Designing a minibinder against a VOC family protein

The target is a VOC family protein from Syntrophomonadaceae, possibly a single domain of it. The site is mostly a surface of strands, with hydrophobic patches around a polar, partly acidic cluster. The binder is a helical protein of 90 residues.

Target: MRIHHVGICVPDVEKALDFYTRVLGFRQEETINIGGVNYYFVGDGNISIEIEPSHAPGSNSHDNGIGHIALAVDDLEVLAERLRQEKITFLVPPSQFRPDRKIAFIEDPQGIRLQLIQFLE

Starting binder: DKELVEVINFINELIKLWANADPGLTVEEKAKRVRKKAKKKAKKIKNKRLRKFLLSLVKTIKKAVREQPDPDEAVRKILPAHRQALISAL

Backbone model:
């Protein structure tokens, strides 16, 4: 298991992109445009930060800050069974909508949003 | 990938439907409206995996309304988490 990326929610994604790339030296990686709104990934070759707008229509975060932590896991179904035994609530149960990965979302016992990703061959 | 973006936008519409619902509606009534729209949308999605993902969302909302102590809060978290799962896959 490893940290794959951290998602942050910010009011101005262009201002955040400038800060993380120009000031902090992160490289811009992927850019995703959805409905005219940009989502940026920036990284140091080791870990990535997903920059998402806090005010986009239907945003799941209304406060600036960390929106989620994404964990790459070896076997999502095994982990999910353990999490169910610990009575952890799944926001997104283990799902596969692409052939190359399985994804789930949970909240930890204190409400921290975690994405779980199993990459598949 | 056109359908992936289409489903993301559709989930945004479900989030708005929940947030703007008539204050007189119960959580069960709001959930029934959202589940009905999601089932109807799933029938139009050609990608089998995305169709299954939308049907899983329907089941997750139904279970949350039945089992969670605060069903309204649960659905308000479930919908954006499904959108986020799709965004992370683009």
């Amino acid at each position: 298991m490893r940290i794959h990326h951290v998602g942050i929610c910010v009011p101005d994604v262009e201002k955040a992109l400038d800060f993380y790339t120009r000031v902090l030296g992160f490289r811009q990686e992927e850019t995703i445009n959805i409905g005219g709104v940009n989502y940026y990934f920036v990284g140091d070759g080791n870990i990535s930060i997903e920059i998402e707008p806090s005010h986009a229509p239907g945003s799941n975060s209304h406060d600036n800050g960390i929106g989620h932590i994404a964990l790459a896991v070896d076997d999502l179904e095994v982990l999910a069974e353990r999490l169910r035994q610990e009575k952890i609530t799944f926001l997104v149960p283990p799902s596969q909508f692409r052939p190359d990965r399985k994804i789930a979302f949970i909240e930890d016992p204190q409400g921290i949003r975690l994405q779980l990703i199993q990459f598949l061959e | 990938d056109k359908e992936l973006v289409e489903v993301i936008n559709f989930i945004n519409e479900l989030i708005k439907l929940w947030a703007n619902a008539d204050p007189g509606l119960t959580v069960e009534e709001k959930a029934k409206r959202v589940r009905k729209k999601a089932k109807k949308k799933a029938k139009k999605i050609k990608n089998k995996r995305l169709r299954k993902f939308l049907l899983s969302l329907v089941k997750t909302i139904k279970k949350a309304v039945r089992e969670q102590p605060d069903p309204d809060e649960a659905v308000r978290k479930i919908l954006p988490a499904h959108r986020q799962a799709l965004i992370s896959a683009l």

All structures and binding effects here are computed, not measured, and may be mistaken. Substitutions are always in the binder, and each design is compared with its parent, the best design so far.

Changing arginine 49 to tyrosine, in helix 3, is predicted to boost binding. The arginine lies against target Gln96, Phe97 and Arg98; the ring keeps these contacts and reaches Pro99. Broader packing and the removal of a positive charge beside Arg98 may both help. This design becomes the parent.

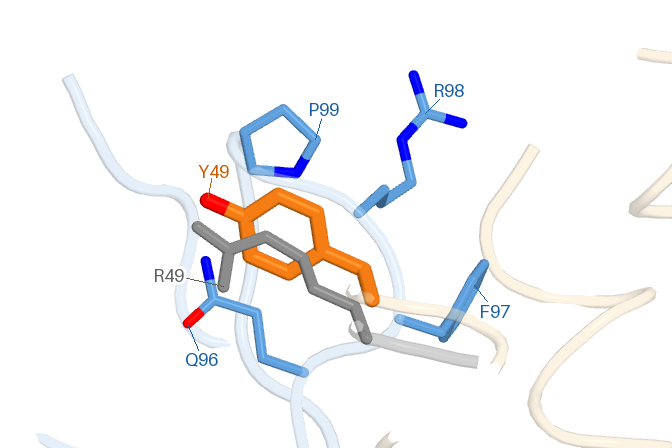
Arginine 49 to tyrosine beside target Gln96, Phe97, Arg98 and Pro99, with the old side chain gray, the new one orange and target residues blue. Only one of the repeated predictions is pictured each time, with dashes for its possible hydrogen bonds; a bond that most other predictions lack is treated as absent in the text.

With isoleucine 87 to leucine in helix 4 and leucine 90 to phenylalanine at the tail, predicted binding is weaker. Leu87 trades target Ile34 for Ile32, while Phe90 loses target Phe41 and a backbone hydrogen bond to Arg101. Both positions stay hydrophobic, so shape may be the difficulty.

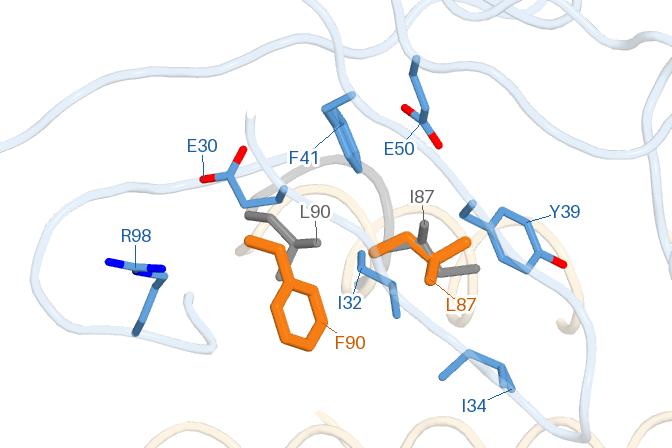
Isoleucine 87 to leucine and leucine 90 to phenylalanine near target Ile32, Ile34, Tyr39 and Phe41.

Asparagine 12 to alanine in helix 1, with histidine 82 to leucine in helix 4, gives much lower predicted affinity. Ala12 settles against target Pro57, and Leu82 touches target Val92 as the histidine does. These local contacts do not explain the drop, though binder Ala89 also loses its backbone hydrogen bond to target Arg98.

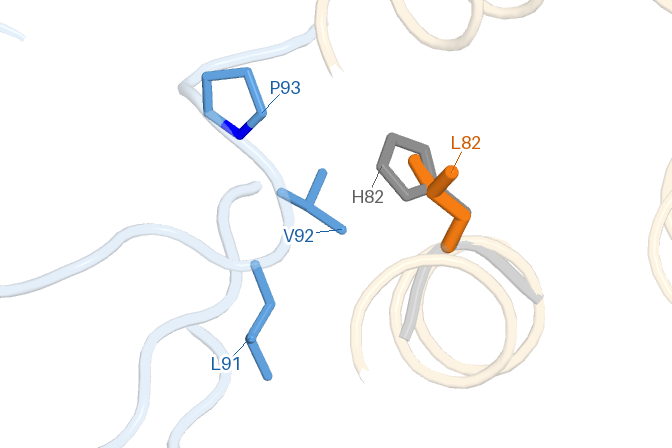
Histidine 82 to leucine beside target Leu91, Val92 and Pro93.

Combining phenylalanine 53 to histidine, arginine 83 to alanine and serine 88 to aspartate is predicted to diminish binding. His53 in helix 3 keeps target Phe97 but loses Ser95. In helix 4, Ala83 gives up hydrogen bonds to target Tyr39 and the Pro57 backbone. Asp88 bonds to target His5, His68 and Gln115, but puts a negative charge near Glu50, which may offset those bonds.

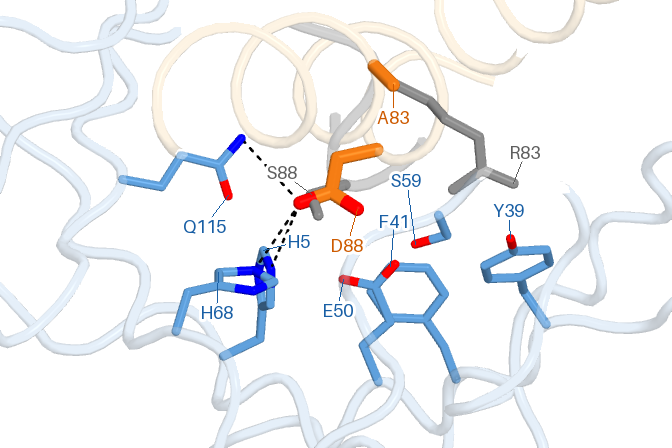
Serine 88 to aspartate and arginine 83 to alanine near target His5, Tyr39, Glu50, His68 and Gln115.

After lysine 77 to glutamine and glutamine 84 to arginine, both in helix 4, predicted binding is sharply reduced. Neutral Gln77 cannot keep the salt bridge to target Glu107. Arg84 forms one with target Glu52, but loses the hydrogen bond to Glu50 and approaches the like-charged Arg113. Either substitution could be costly.

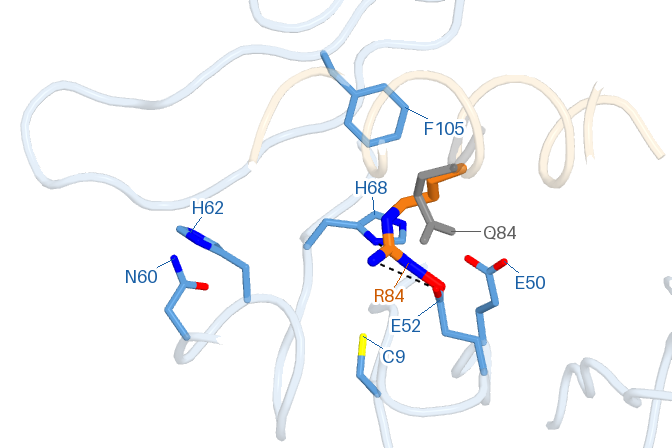
Glutamine 84 to arginine among target Glu50, Glu52, His68 and Phe105.

Serine 88 to asparagine alone lowers predicted affinity. The serine hydrogen-bonds to target Glu50 and His68; the longer amide keeps Glu50 and leans on Gln115, but lets go of His68. That exchange appears unfavorable in this parent.

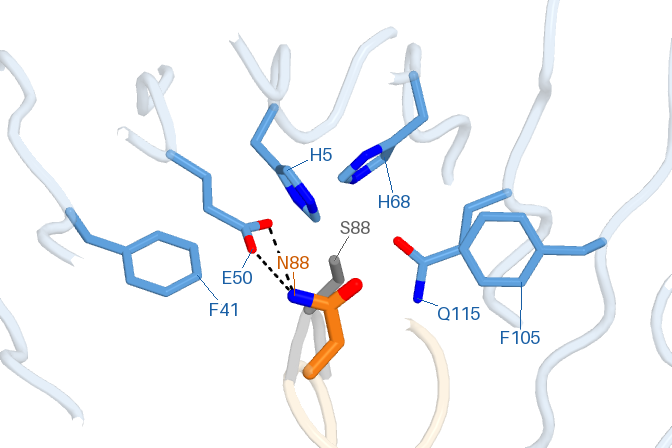
Serine 88 to asparagine near target Glu50, His68 and Gln115.

For alanine 89 to serine with leucine 90 to glutamine, predicted binding is improved. At the end of helix 4, Ser89 stays against target Phe97 and gains a hydrogen bond to Gln115, though the backbone bond to Arg98 goes. Gln90 gives up the leucine's packing on target Glu30, Ile32 and Phe41 while keeping its backbone bond to Arg101. Binder Ser88 also gains a backbone bond to Gln115, so polar contacts may outweigh the lost packing. Both substitutions carry forward.

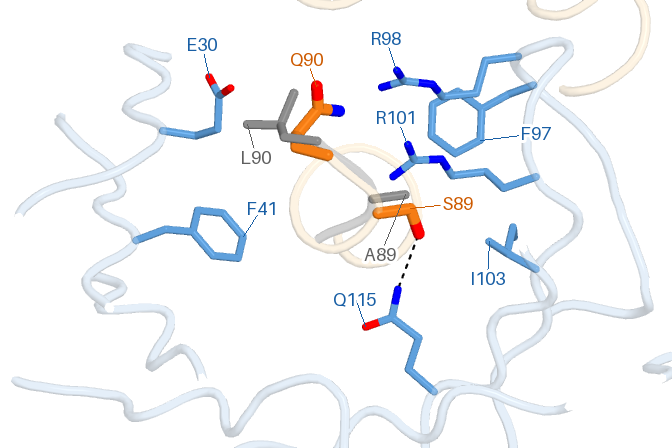
Leucine 90 to glutamine and alanine 89 to serine near target Phe41, Phe97, Arg101 and Gln115.

Pairing asparagine 9 to tyrosine with serine 88 to asparagine makes predicted binding far weaker. Tyr9 reaches from helix 1 to hydrogen-bond with the target Gly35 backbone, and Asn88 bonds to target Glu50 and Gln115. Neither explains the decline, but binder Leu4 and Leu50 both leave target Phe97, perhaps reflecting a shifted fit.

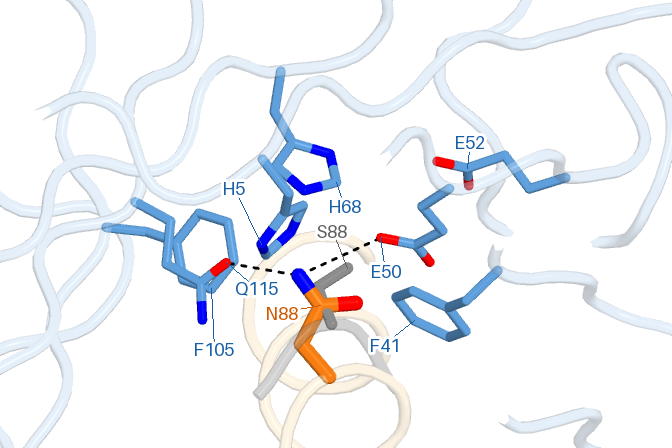
Serine 88 to asparagine among target His5, Glu50, His68 and Gln115.

Together, valine 5 to lysine, serine 88 to asparagine and glutamine 90 to leucine are predicted to diminish binding greatly. Position 5, in helix 1, only grazes the target with either side chain. Asn88 bonds to target Glu50 and Gln115, and Leu90 meets Ile32. However, positions 89 and 90 lose their backbone bonds to target Arg101, and binder Ser89 releases Gln115, suggesting a less well anchored tail.

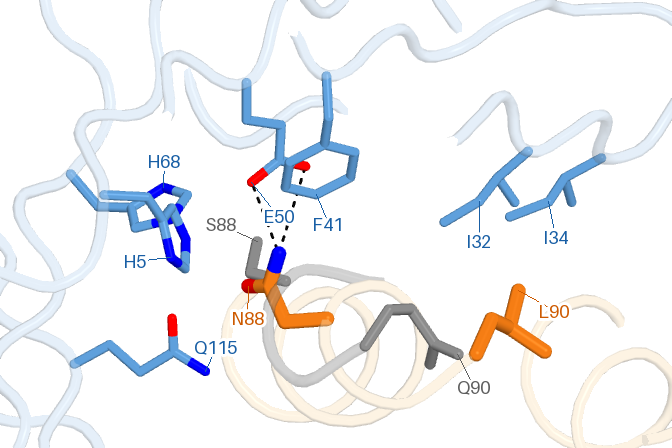
Serine 88 to asparagine and glutamine 90 to leucine near target His5, Ile32, Glu50 and Gln115.

Predicted affinity is much lower with tyrosine 49 to alanine, lysine 77 to glutamine and isoleucine 87 to phenylalanine. Ala49 keeps only Phe97 of the target stretch covered by the tyrosine. Gln77 swaps the salt bridge to target Glu107 for a hydrogen bond to Arg113. Phe87 adds contact with target Ile34, which apparently does not compensate.

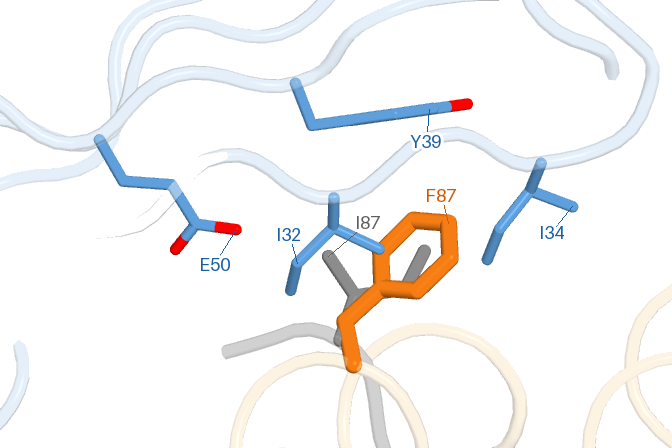
Isoleucine 87 to phenylalanine beside target Ile32, Ile34 and Tyr39.

On its own, phenylalanine 53 to glutamine reduces predicted binding. The amide hydrogen-bonds to target Ser95 and still touches Phe97, but binder Leu4 and Leu50 lose their contacts with that ring. In this parent, the new bond may not repay the thinner hydrophobic cover.

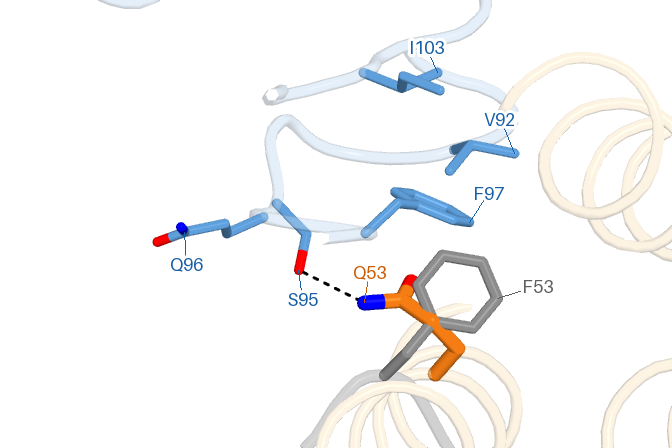
Phenylalanine 53 to glutamine beside target Ser95 and Phe97.

Glutamine 84 to asparagine, alanine 85 to leucine and isoleucine 87 to tyrosine, all in helix 4, leave predicted binding much weaker. The shorter Asn84 loses hydrogen bonds to target Glu50 and Glu52. Leu85 extends to target Phe97, Ile103 and Gln115, and Tyr87 adds Ile34. More contact need not mean a better fit, and the added bulk may crowd the helix.

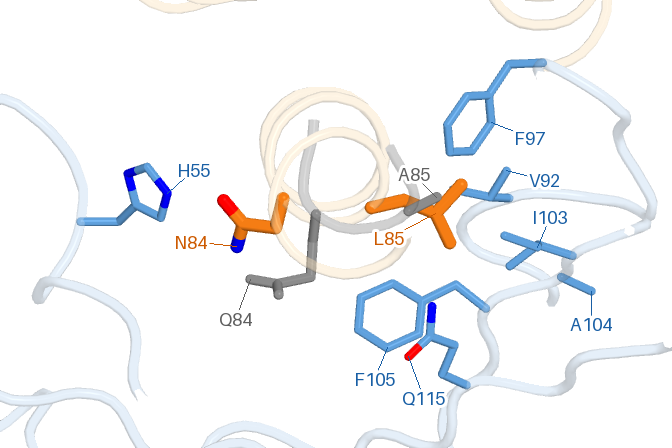
Alanine 85 to leucine and glutamine 84 to asparagine near target Val92, Phe97, Ile103 and Phe105.

With lysine 16 to alanine, serine 89 to alanine and glutamine 90 to leucine, predicted binding is reduced. Position 16, in helix 1, has no lasting target contact either way. Leu90 regains target Ile32 and Phe41, but the bonds from positions 88 and 89 to target Gln115 disappear. This is consistent with the value of a polar tail.

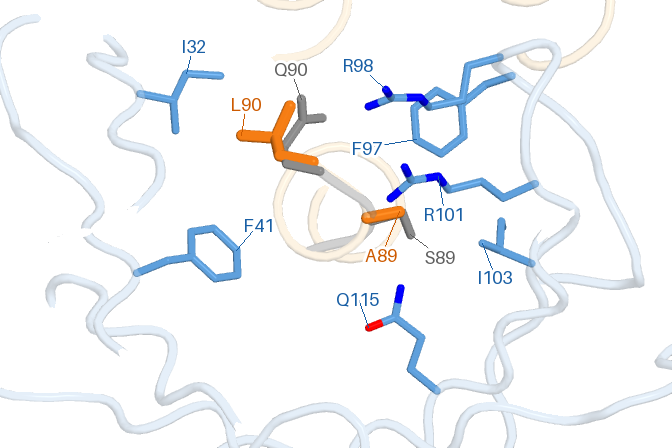
Glutamine 90 to leucine and serine 89 to alanine near target Ile32, Phe41, Arg101 and Gln115.

Isoleucine 87 to alanine alone is predicted to diminish binding sharply. The isoleucine rests on target Tyr39, which a methyl group does not reach. Binder Ser88 and Gln90 also lose backbone bonds to target Gln115 and Arg101, respectively, so the branched side chain probably helps seat the helix end.

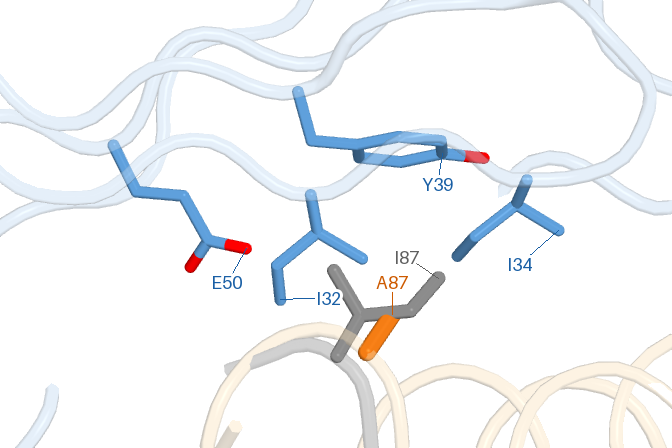
Isoleucine 87 to alanine beside target Ile32, Ile34 and Tyr39.

For isoleucine 15 to leucine with phenylalanine 53 to leucine, predicted binding is essentially unchanged. Leu15, in helix 1, only brushes target His55. Leu53 loses target Ser95 but stays on Phe97, which binder Ser56 now also touches, so an aromatic ring seems dispensable here. The parent is kept.

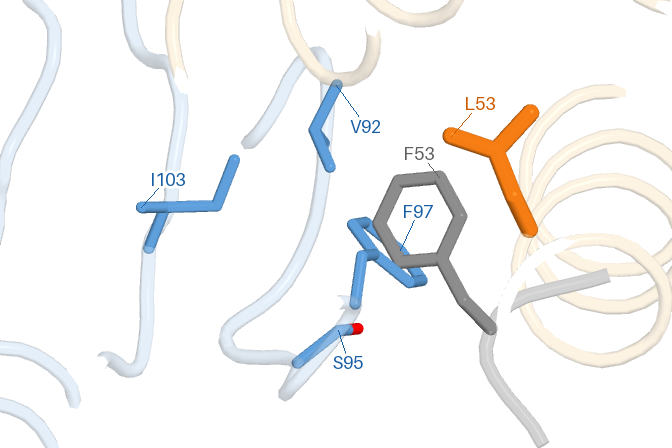
Phenylalanine 53 to leucine near target Val92, Ser95 and Phe97.

When phenylalanine 53 to glutamine, histidine 82 to tyrosine and serine 88 to asparagine come together, predicted binding is stronger. Gln53 hydrogen-bonds to target Ser95, Tyr82 keeps the contact with Val92, and Asn88 bonds to Glu50 and Gln115 and makes a backbone bond to Arg101. Gln53 and Asn88 each fare worse alone, the latter in an earlier parent. Tyr82 or the combination may therefore be responsible, but the tyrosine is not tested separately. All three enter the parent.

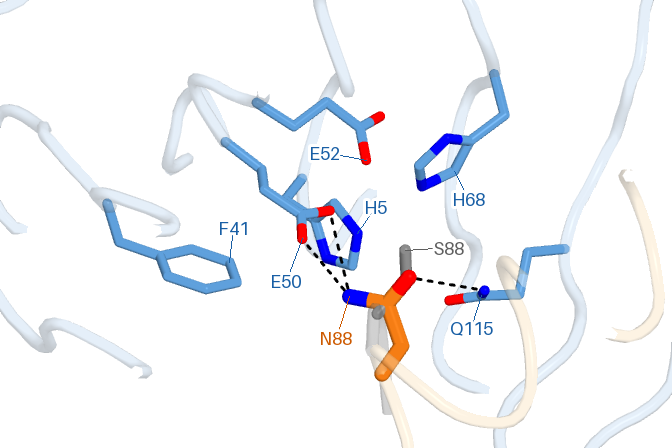
Serine 88 to asparagine near target Glu50, Glu52, His68 and Gln115.

Isoleucine 15 to arginine, alanine 85 to aspartate and glutamine 90 to isoleucine give lower predicted affinity. Arg15 gains hydrogen bonds to target Ser61 and the Ser59 backbone. Asp85 bonds to target Gln115 but sits among Phe97, Ile103 and Phe105, where burying a charge is probably costly. Ile90 adds target Ile34 and loses the backbone bond to Arg101.

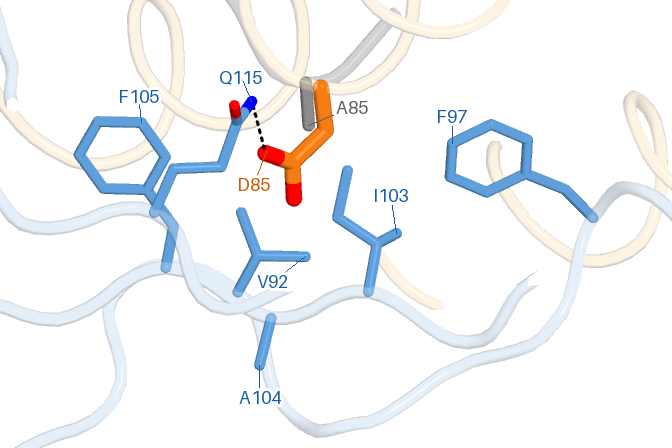
Alanine 85 to aspartate among target Phe97, Ile103, Phe105 and Gln115.

The best design overall carries Tyr49, Gln53, Tyr82, Asn88, Ser89 and Gln90. Its interface is modelled with confidence, and its predicted binding is far stronger than the starting binder's.

Final binder: DKELVEVINFINELIKLWANADPGLTVEEKAKRVRKKAKKKAKKIKNKYLRKQLLSLVKTIKKAVREQPDPDEAVRKILPAYRQALINSQ

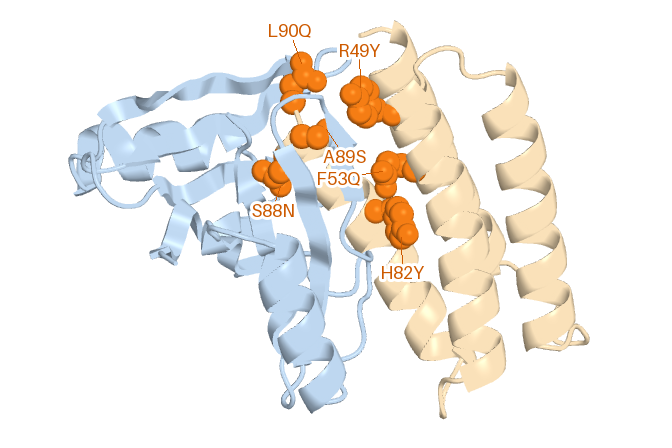
The final complex, with the target pale blue, the binder pale orange and side chains that differ from the start as orange spheres.

The predictions favor a binder that lays helix 4 across the strands while helix 3 covers target Phe97. The clearest preferences, each isolated by a single substitution, are tyrosine over arginine at position 49, along target Gln96 to Pro99, and isoleucine over alanine at 87, against target Tyr39. Combined substitutions also suggest keeping Lys77 opposite target Glu107, a glutamine at 84 to reach the acidic cluster, and a small, uncharged residue at 85 over target Phe105.

At positions 88 to 90, they favor neutral polar side chains, with hydrogen bonds to target Glu50, Gln115 and Arg101. Gln53 and Asn88 are favored only together with Tyr82, so the three are best kept as a set. Shrinking position 87 is predicted to be costly. On less direct evidence, so are aromatic bulk at 87, bulk or charge at 85, an acid facing target Glu50, and hydrophobic tail contacts gained at the expense of hydrogen bonds.